# Editing a minibinder against a Salmondvirus four helix bundle protein

The binder covers a helical surface of a four helix bundle protein from Salmondvirus, where leucine, isoleucine and aromatic side chains lie among charged ones. All structures and binding effects here are computed predictions, not experimental findings.

Target: MNKLRTQAQARKLWLDFIAFKLELDRVKRPNAAITEMSDKICAMYRAISSEKYKTALKLGEEVLAVSIQYKARYEKDALQFLKLCNLAGEVVRGLKK

Starting binder: DFRIFREILKNMSGDDLRRALKRAIAEAKELVDEMEEESSEEVERELDSAMEILFIIDKVLNE

The predicted pose of the binder on its target:
């Protein structure tokens, strides 16, 4: 596993995801699945930073499992969400190596 | 001291907290860019601190 690359990817995921959640809040479109994913992404990043890679992998898999619950109402949101899910998949793949 | 910082955040309005979170995200992204250009222990420590600040603001906002 490339620990530095996976940590950097998880950090970017957290930053971009919390920005996505904040934008949904701003436009009055909060969503429970997005909140749950955000909390798990944060916990995954903190686990990676503490070198708890098995914990991080479990959390990353949970992020992806929760992701199927979110249904974007607008094409712009759907495209951004797909980008974030692809990055989450990259982090999970990195944690498996 | 993050304990004092957390108490200050708890007395802020939701709108002020959201603005603080937006600023914290932007600041962390700038540090990520600096790390990608030229990593150092100092920049890494600053980034770690920025991520912790971001975590605390998000937690207070969602309480």
């Amino acid at each position: 596993m490339n620990k530095l690359r996976t940590q950097a990817q998880a950090r970017k995921l957290w930053l971009d995801f919390i920005a996505f959640k904040l934008e949904l809040d701003r436009v009055k479109r909060p969503n429970a699945a997005i909140t749950e994913m955000s909390d798990k992404i944060c916990a995954m990043y903190r686990a990676i930073s503490s070198e708890k890679y098995k914990t991080a992998l479990k959390l990353g898999e949970e992020v992806l499992a929760v992701s199927i619950q979110y249904k974007a109402r607008y094409e712009k949101d759907a495209l951004q969400f797909l980008k974030l899910c692809n990055l989450a998949g990259e982090v999970v793949r990195g944690l498996k190596k | 001291d993050f304990r004092i910082f957390r108490e200050i955040l708890k007395n802020m309005s939701g709108d002020d907290l959201r603005r603080a979170l937006k600023r914290a995200i932007a600041e962390a992204k700038e540090l990520v860019d600096e790390m990608e250009e030229e990593s150092s222990e100092e920049v890494e420590r600053e980034l770690d601190s920025a991520m912790e600040i971001l975590f605390i603001i998000d937690k207070v906002l969602n309480e």

Target residues are labelled as such; all others are the binder's. Its helix 2 carries positions 18 to 36, and helix 3 carries 44 to 58. Each design edits the reference, the best binder so far, which stays in place unless beaten.

## Design 1

Q: Ile25 rests against target Ile18 and Ala19, and Ala28 against target Leu15. Would Ile25 to Leu with Ala28 to Gly hurt binding?

A: Yes, it's predicted to hurt badly, leaving no reliable binding position. Glycine may loosen the helix, though the edits are not separated here.

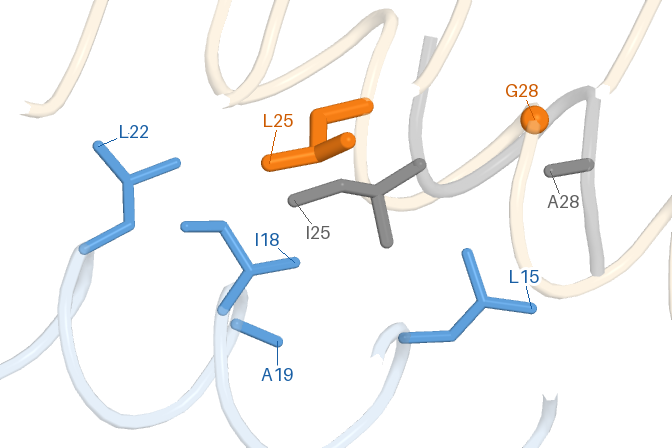
Ile25 to Leu and Ala28 to Gly, overlaid on the earlier pose, with old side chains gray, new ones orange, and target Leu15, Ile18 and Ala19 blue. The close-ups each come from a single predicted structure, whose polar contacts are dashed; the description keeps to bonds found in a majority of the models.

## Design 2

Q: Lys29 touches target Leu15 and salt-bridges target Asp16; Val32 grazes target Arg11 and Leu15. Consider Lys29 to Ser with Val32 to Asn. Does this raise, lower or preserve binding?

A: It raises predicted binding and becomes the reference. Ser29 loses the bridge, while Asn32 hydrogen-bonds to target Arg11. A polar amide plausibly suits arginine better than valine does, but either edit could contribute.

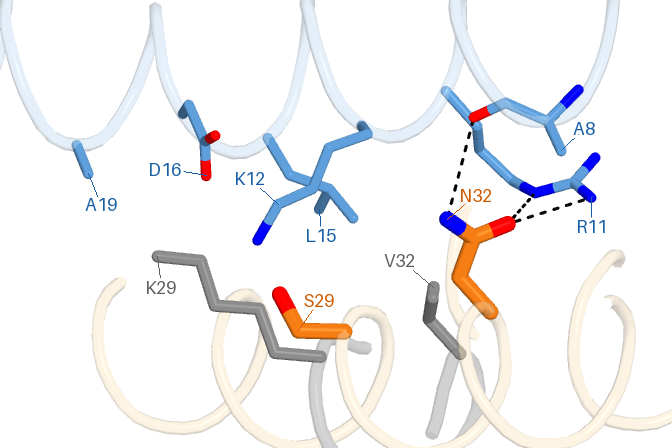
Val32 to Asn and Lys29 to Ser, with target Arg11, Leu15 and Asp16.

## Design 3

Q: Ala28 meets target Leu15, Leu47 meets target Arg11, and Phe55 meets target Trp14 and Cys42. Do Ala28 to His, Leu47 to Ile and Phe55 to Tyr hurt binding?

A: Yes, modelled binding falls sharply. All three keep their partners and Lys59 gains a salt bridge to target Asp39, but Met51 loses target Leu15. The contacts hardly explain so large a drop.

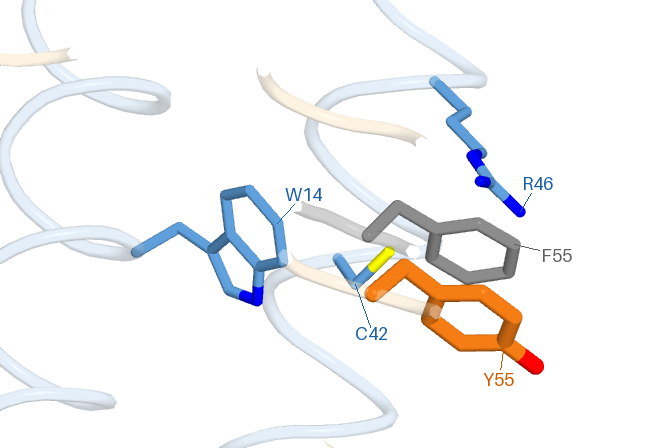
Phe55 to Tyr, with target Trp14, Cys42 and Arg46.

## Design 4

Q: Leu47 contacts target Arg11, Leu54 contacts target Trp14, and Asp58 touches target Ile18 while salt-bridging target Lys21. Are Leu47 to Phe, Leu54 to Arg and Asp58 to Arg tolerated?

A: No, much predicted affinity is lost, and the binder's placement becomes uncertain. The arginines may be repelled by this positively charged surface, and phenylalanine may fit poorly.

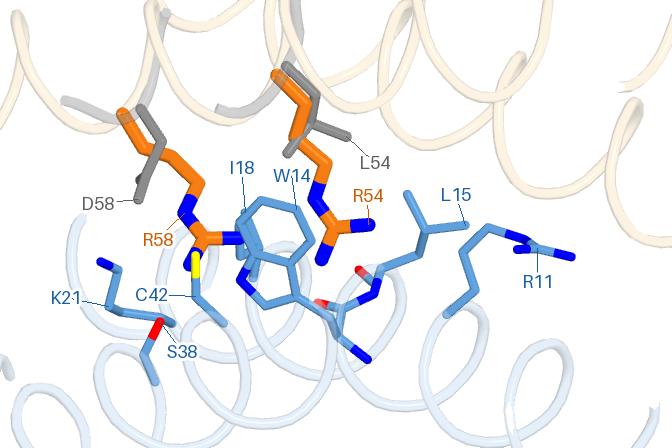
Asp58 to Arg and Leu54 to Arg, overlaid on the earlier pose, with target Trp14, Ile18 and Lys21.

## Design 5

Q: Leu47 lies against target Arg11. Does the Leu47 to Tyr variant bind more tightly or more loosely than the reference?

A: Far more loosely, by prediction, with no dependable bound arrangement. A bulky ring probably cannot fit where leucine does.

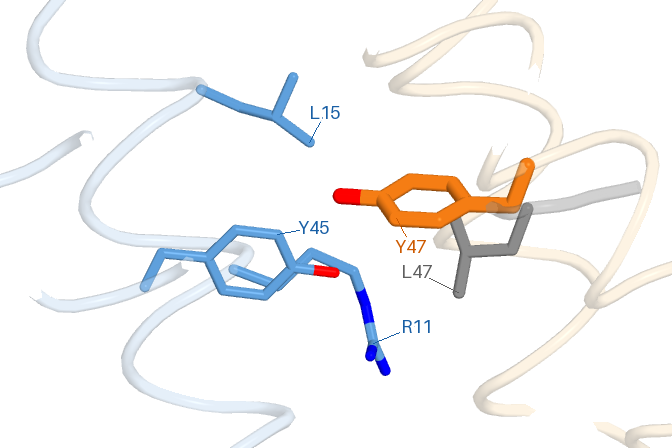
Leu47 to Tyr, with target Arg11, Leu15 and Tyr45.

## Design 6

Q: Leu21 touches target Ile18 and Leu22. How does Leu21 to Ile affect the favourability of binding?

A: It is essentially unaffected in the model. Ile21 keeps only target Leu22. New contacts may compensate: Asn32 reaches target Ala8, and Asn62 touches target Thr35 and hydrogen-bonds to target Lys21.

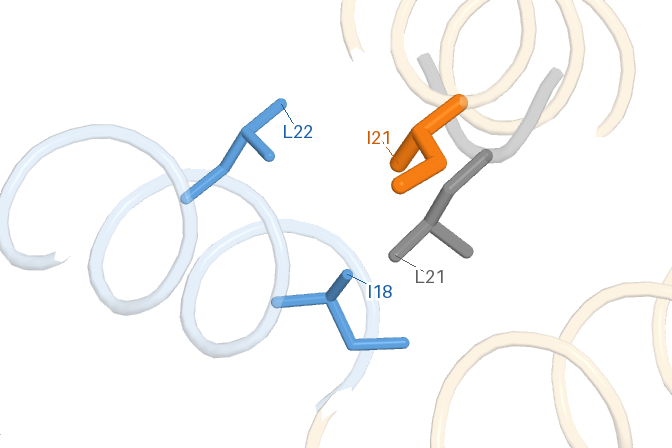
Leu21 to Ile, with target Ile18 and Leu22.

## Design 7

Q: Glu36 only brushes target Ala8. Would Glu36 to Tyr hurt how the binder sticks?

A: No, no real effect is predicted. Tyrosine sits more fully against target Ala8, but that contact apparently adds little.

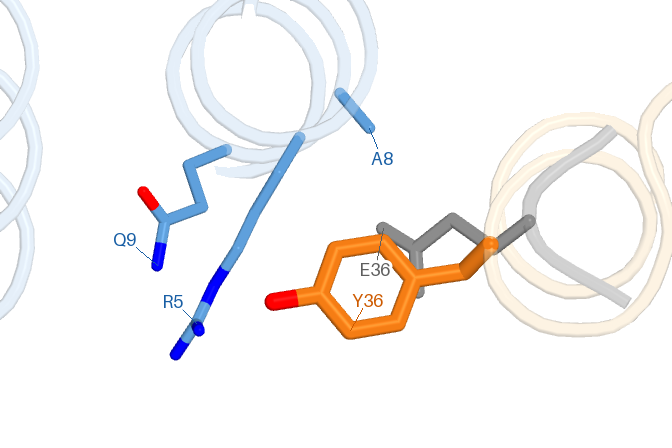
Glu36 to Tyr, with target Arg5, Ala8 and Gln9.

## Design 8

Q: Ile25 meets target Ile18 and Ala19, Glu36 grazes target Ala8, and Met51 nestles among target Arg11, Trp14, Leu15 and Tyr45. Consider Ile25 to Tyr, Glu36 to Asp and Met51 to Ile. Is binding raised, lowered or preserved?

A: Predicted binding is preserved. Tyr25 and Asn32 gain target Leu15, Asp36 skims target Arg11, and Ile51 keeps only target Arg11 and Trp14. Arg18 and Ala28 also lose contacts, so gains and losses may cancel.

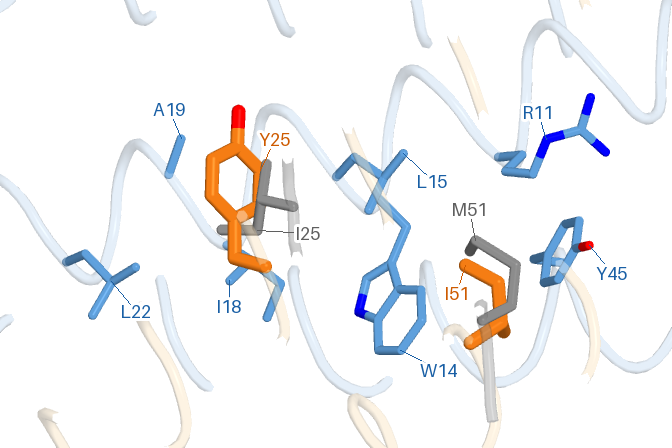
Met51 to Ile and Ile25 to Tyr, with target Trp14, Leu15 and Ile18.

## Design 9

Q: Glu36 scarcely reaches target Ala8. Does Glu36 to Trp hurt binding?

A: No, computed binding is essentially unchanged. Tryptophan contacts target Ala8 and Gln9, suggesting a spot with spare room but little reward for filling it.

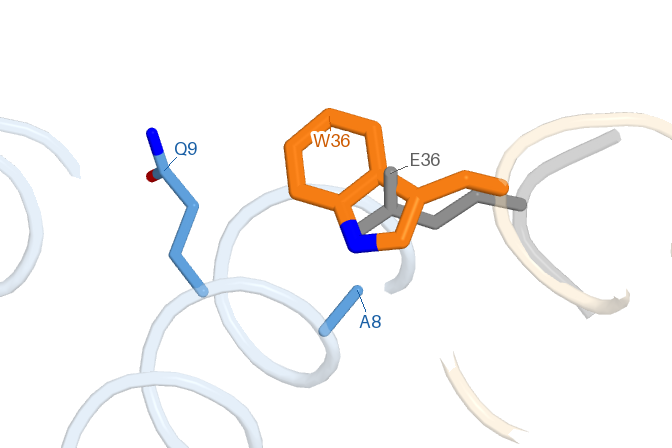
Glu36 to Trp, with target Ala8 and Gln9.

## Design 10

Q: Leu21 contacts target Ile18 and Leu22, Glu36 brushes target Ala8, and Leu54 meets target Trp14. Are Leu21 to Trp, Glu36 to Phe and Leu54 to Asp tolerated?

A: No, expected affinity drops steeply, and no convincing complex forms. Since position 36 accepts other rings, likelier causes are tryptophan's bulk or a charge beside target Trp14.

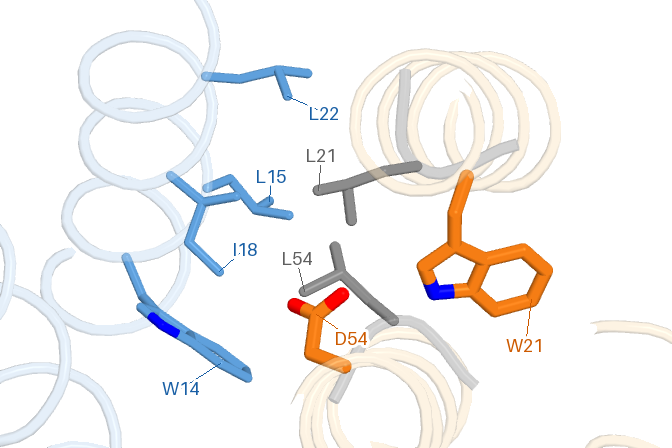
Leu21 to Trp and Leu54 to Asp, overlaid on the earlier pose, with target Trp14, Ile18 and Leu22.

## Design 11

Q: Ser29 lightly touches target Leu15. Does the Ser29 to Glu variant bind more tightly or more loosely?

A: Neither; it is predicted to bind about as well. Glu29 leans on target Leu15, but repulsion from nearby target Asp16 may offset that gain.

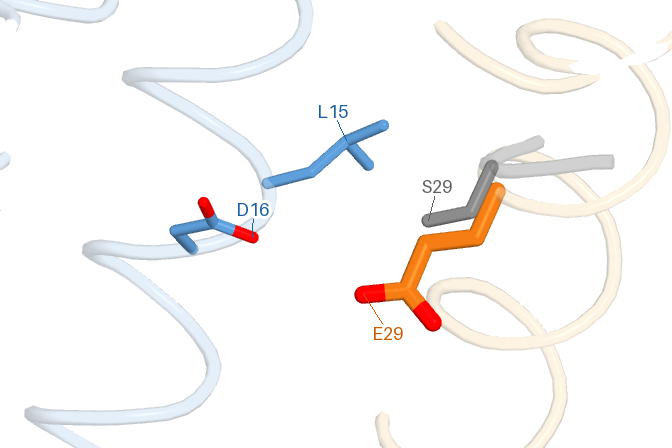
Ser29 to Glu, with target Leu15 and Asp16.

## Design 12

Q: Ile25 touches target Ile18 and Ala19, Leu47 touches target Arg11, and Glu52 salt-bridges target Arg46. How do Ile25 to Val, Leu47 to Glu and Glu52 to Tyr affect the favourability of binding?

A: It goes down in the model. Val25 loses target Ala19, Tyr52 gives up the bridge, and Lys22 loses its hold on target Leu22. Glu47 salt-bridges target Arg11, which Met35 also reaches, but these gains apparently fall short.

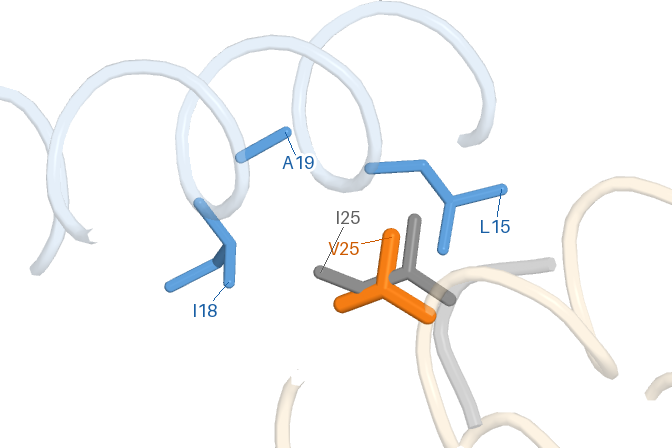
Ile25 to Val, with target Leu15, Ile18 and Ala19.

## Design 13

Q: Met51 sits among target Arg11, Trp14, Leu15 and Tyr45. Would Met51 to Trp hurt binding?

A: Yes, it's predicted to hurt greatly. Trp51 contacts target Trp14, Tyr45 and Arg46, abandoning target Arg11 and Leu15, and Asn32 no longer lies against that arginine at position 11. The large, rigid ring probably cannot occupy methionine's space.

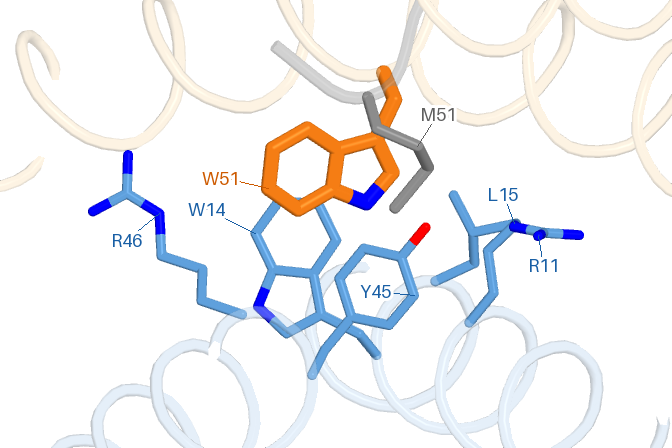
Met51 to Trp, with target Arg11, Trp14, Leu15, Tyr45 and Arg46.

## Design 14

Q: Ile25 rests on target Ile18 and Ala19. Consider Ile25 to Leu alone. Does it raise, lower or preserve binding?

A: It raises predicted binding and becomes the reference. Leu25 keeps both partners and, like Asn32, gains target Leu15, although Arg18, Lys22 and Ala28 lose contacts. Leucine's shape may fit this hydrophobic patch better, and it favours helices. This points to glycine as the problem in design 1, though the background differs.

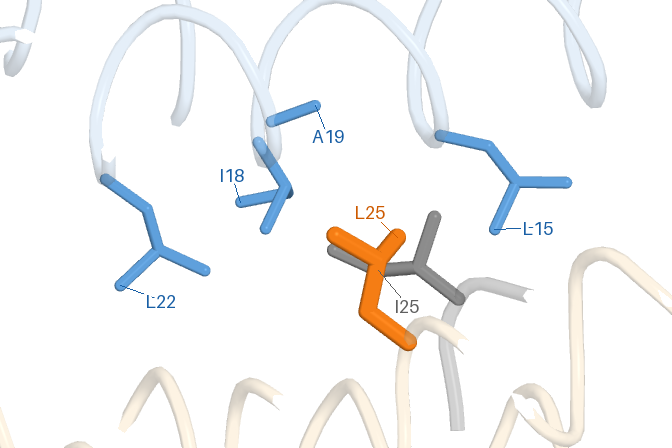
Ile25 to Leu, with target Leu15, Ile18 and Ala19.

## Design 15

Q: Leu21 meets target Ile18 and Leu22, and Glu52 salt-bridges target Arg46. Do Leu21 to Phe and Glu52 to Leu hurt binding?

A: No, modelled binding is about the same. Phe21 keeps both partners, Leu52 makes no lasting contact, and Asp58 loses its bridge to target Lys21. Either these bridges matter little or phenylalanine compensates.

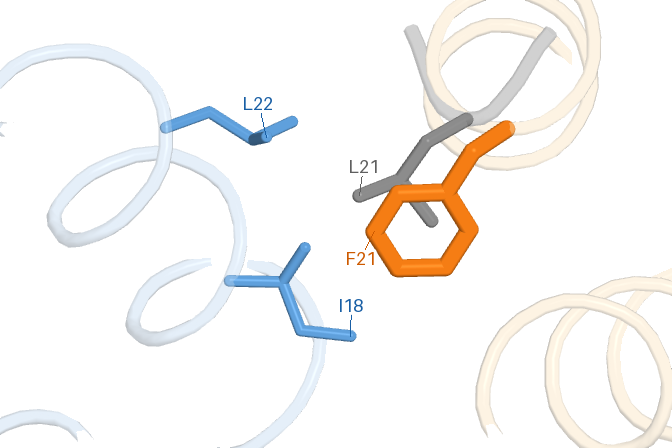
Leu21 to Phe, with target Ile18 and Leu22.

## Design 16

Q: Asp48 grazes target Tyr45, and Phe55 now contacts target Cys42 and Arg46. Are Asp48 to Ser and Phe55 to Asn tolerated?

A: Yes, with predicted affinity about unchanged. Ser48 has no steady partner, Asn55 touches target Trp14 and Cys42, and Lys59 salt-bridges target Asp39. A ring at 55 seems dispensable here.

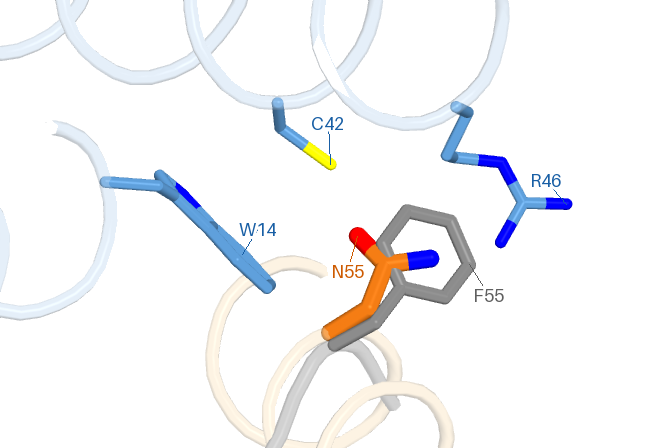
Phe55 to Asn, with target Trp14, Cys42 and Arg46.

## Design 17

Q: Arg18 salt-bridges target Asp25, Leu47 touches target Arg11, and Asp58 bridges target Lys21 near the like-charged target Asp39. With Arg18 to Ser, Leu47 to Gln and Asp58 to Asn, is binding tighter or looser?

A: Much looser, the model predicts. Ser18 loses contact, Asn58 only skims target Trp14, and Leu21 loses target Ile18, while Gln47 still meets target Arg11. Removing both bridges may be costly, as may replacing Leu47.

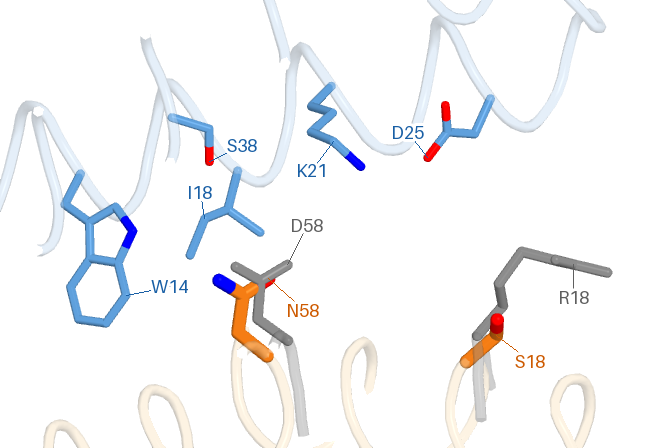
Asp58 to Asn and Arg18 to Ser, with target Trp14, Lys21 and Asp25.

## Design 18

Q: Lys22 brushes target Leu22, Glu44 has no lasting target contact, and Leu54 meets target Trp14. How do Lys22 to Arg, Glu44 to Lys and Leu54 to Ala affect the favourability of binding?

A: It is predicted to go up, making this the reference. Arg22 settles against target Leu22, Ala54 keeps target Trp14, and Lys44 stays unengaged. Arg18 regains target Leu22 and Ala28 regains target Leu15. Asn32 trades target Leu15 for a hydrogen bond to the backbone of target Ala8, and Asp58 no longer sits near target Asp39. Smaller alanine may let the helices seat better, but no edit is isolated.

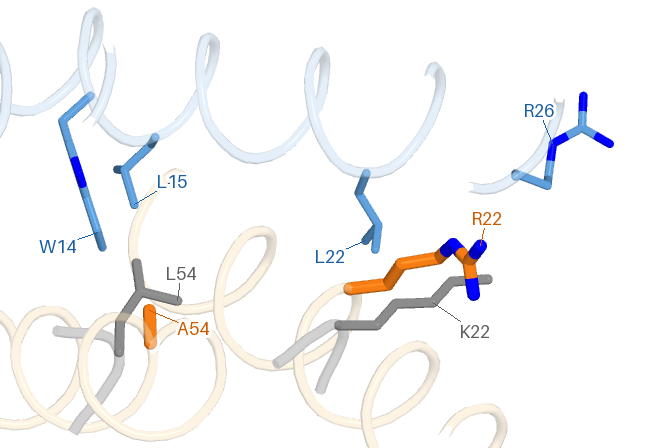
Leu54 to Ala and Lys22 to Arg, with target Trp14 and Leu22.

## Design 19

Q: Arg18 touches target Leu22 and bridges target Asp25, Leu21 meets target Ile18 and Leu22, and Asn32 hydrogen-bonds to target Ala8 and Arg11. Would Arg18 to Lys, Leu21 to Tyr and Asn32 to Thr hurt binding?

A: Yes, they're predicted to hurt severely, and the binder cannot be placed reliably. Threonine may fail to make asparagine's hydrogen bonds, though any of the three could be responsible.

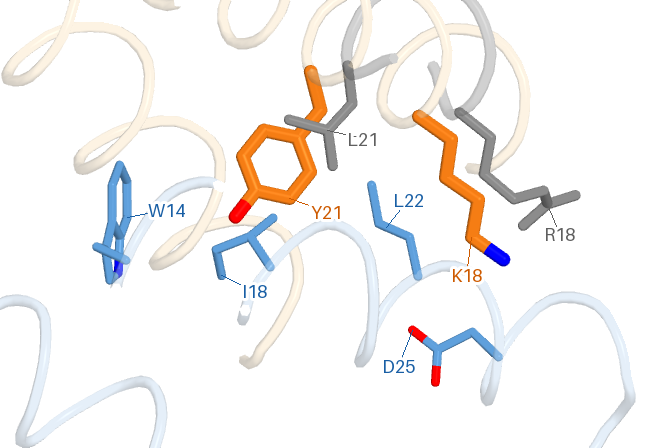
Leu21 to Tyr and Arg18 to Lys, with target Ile18, Leu22 and Asp25.

## What the predictions favour

Design 18 is best overall, with a confidently modelled interface and far better predicted binding than the start. It carries Lys22 to Arg, Ile25 to Leu, Lys29 to Ser, Val32 to Asn, Glu44 to Lys and Leu54 to Ala.

Final binder: DFRIFREILKNMSGDDLRRALRRALAEASELNDEMEEESSEEVKRELDSAMEIAFIIDKVLNE

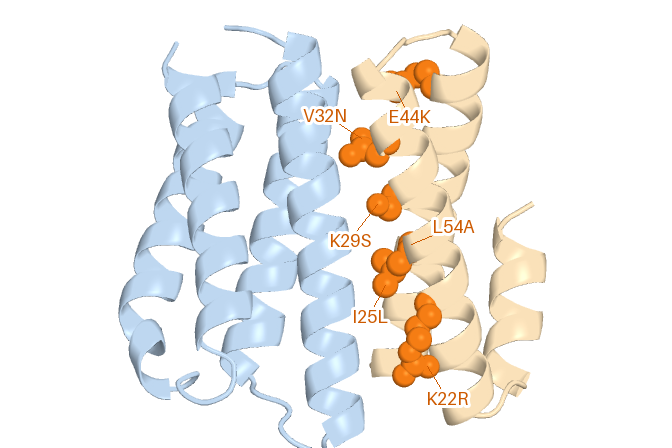
The final complex, with the target pale blue, the binder pale orange and side chains that differ from the start as orange spheres.

The predictions favour a hydrophobic centre of modest bulk. Leu21, Leu25 and Ala28 cover target Leu15, Ile18, Ala19 and Leu22, with Leu25 the only gain isolated to one edit. Leu47 lies along target Arg11, Met51 reaches target Trp14, Leu15 and Tyr45, and alanine suffices at 54.

Around that centre, they favour matched polar groups: Asn32 for target Arg11 and the backbone of target Ala8, Arg18 for target Asp25, and Asp58 for target Lys21. The long side chain of Arg22 also covers target Leu22. Positions 29, 36, 48 and 55 appear more permissive.

The clearest things to avoid are tyrosine at 47 and tryptophan at 51, and every design replacing Leu47 loses predicted binding. Glycine or histidine at 28, a charge at 54, threonine at 32, and removing the salt bridges at 18 and 58 together are also suspect, though each appears only alongside other edits.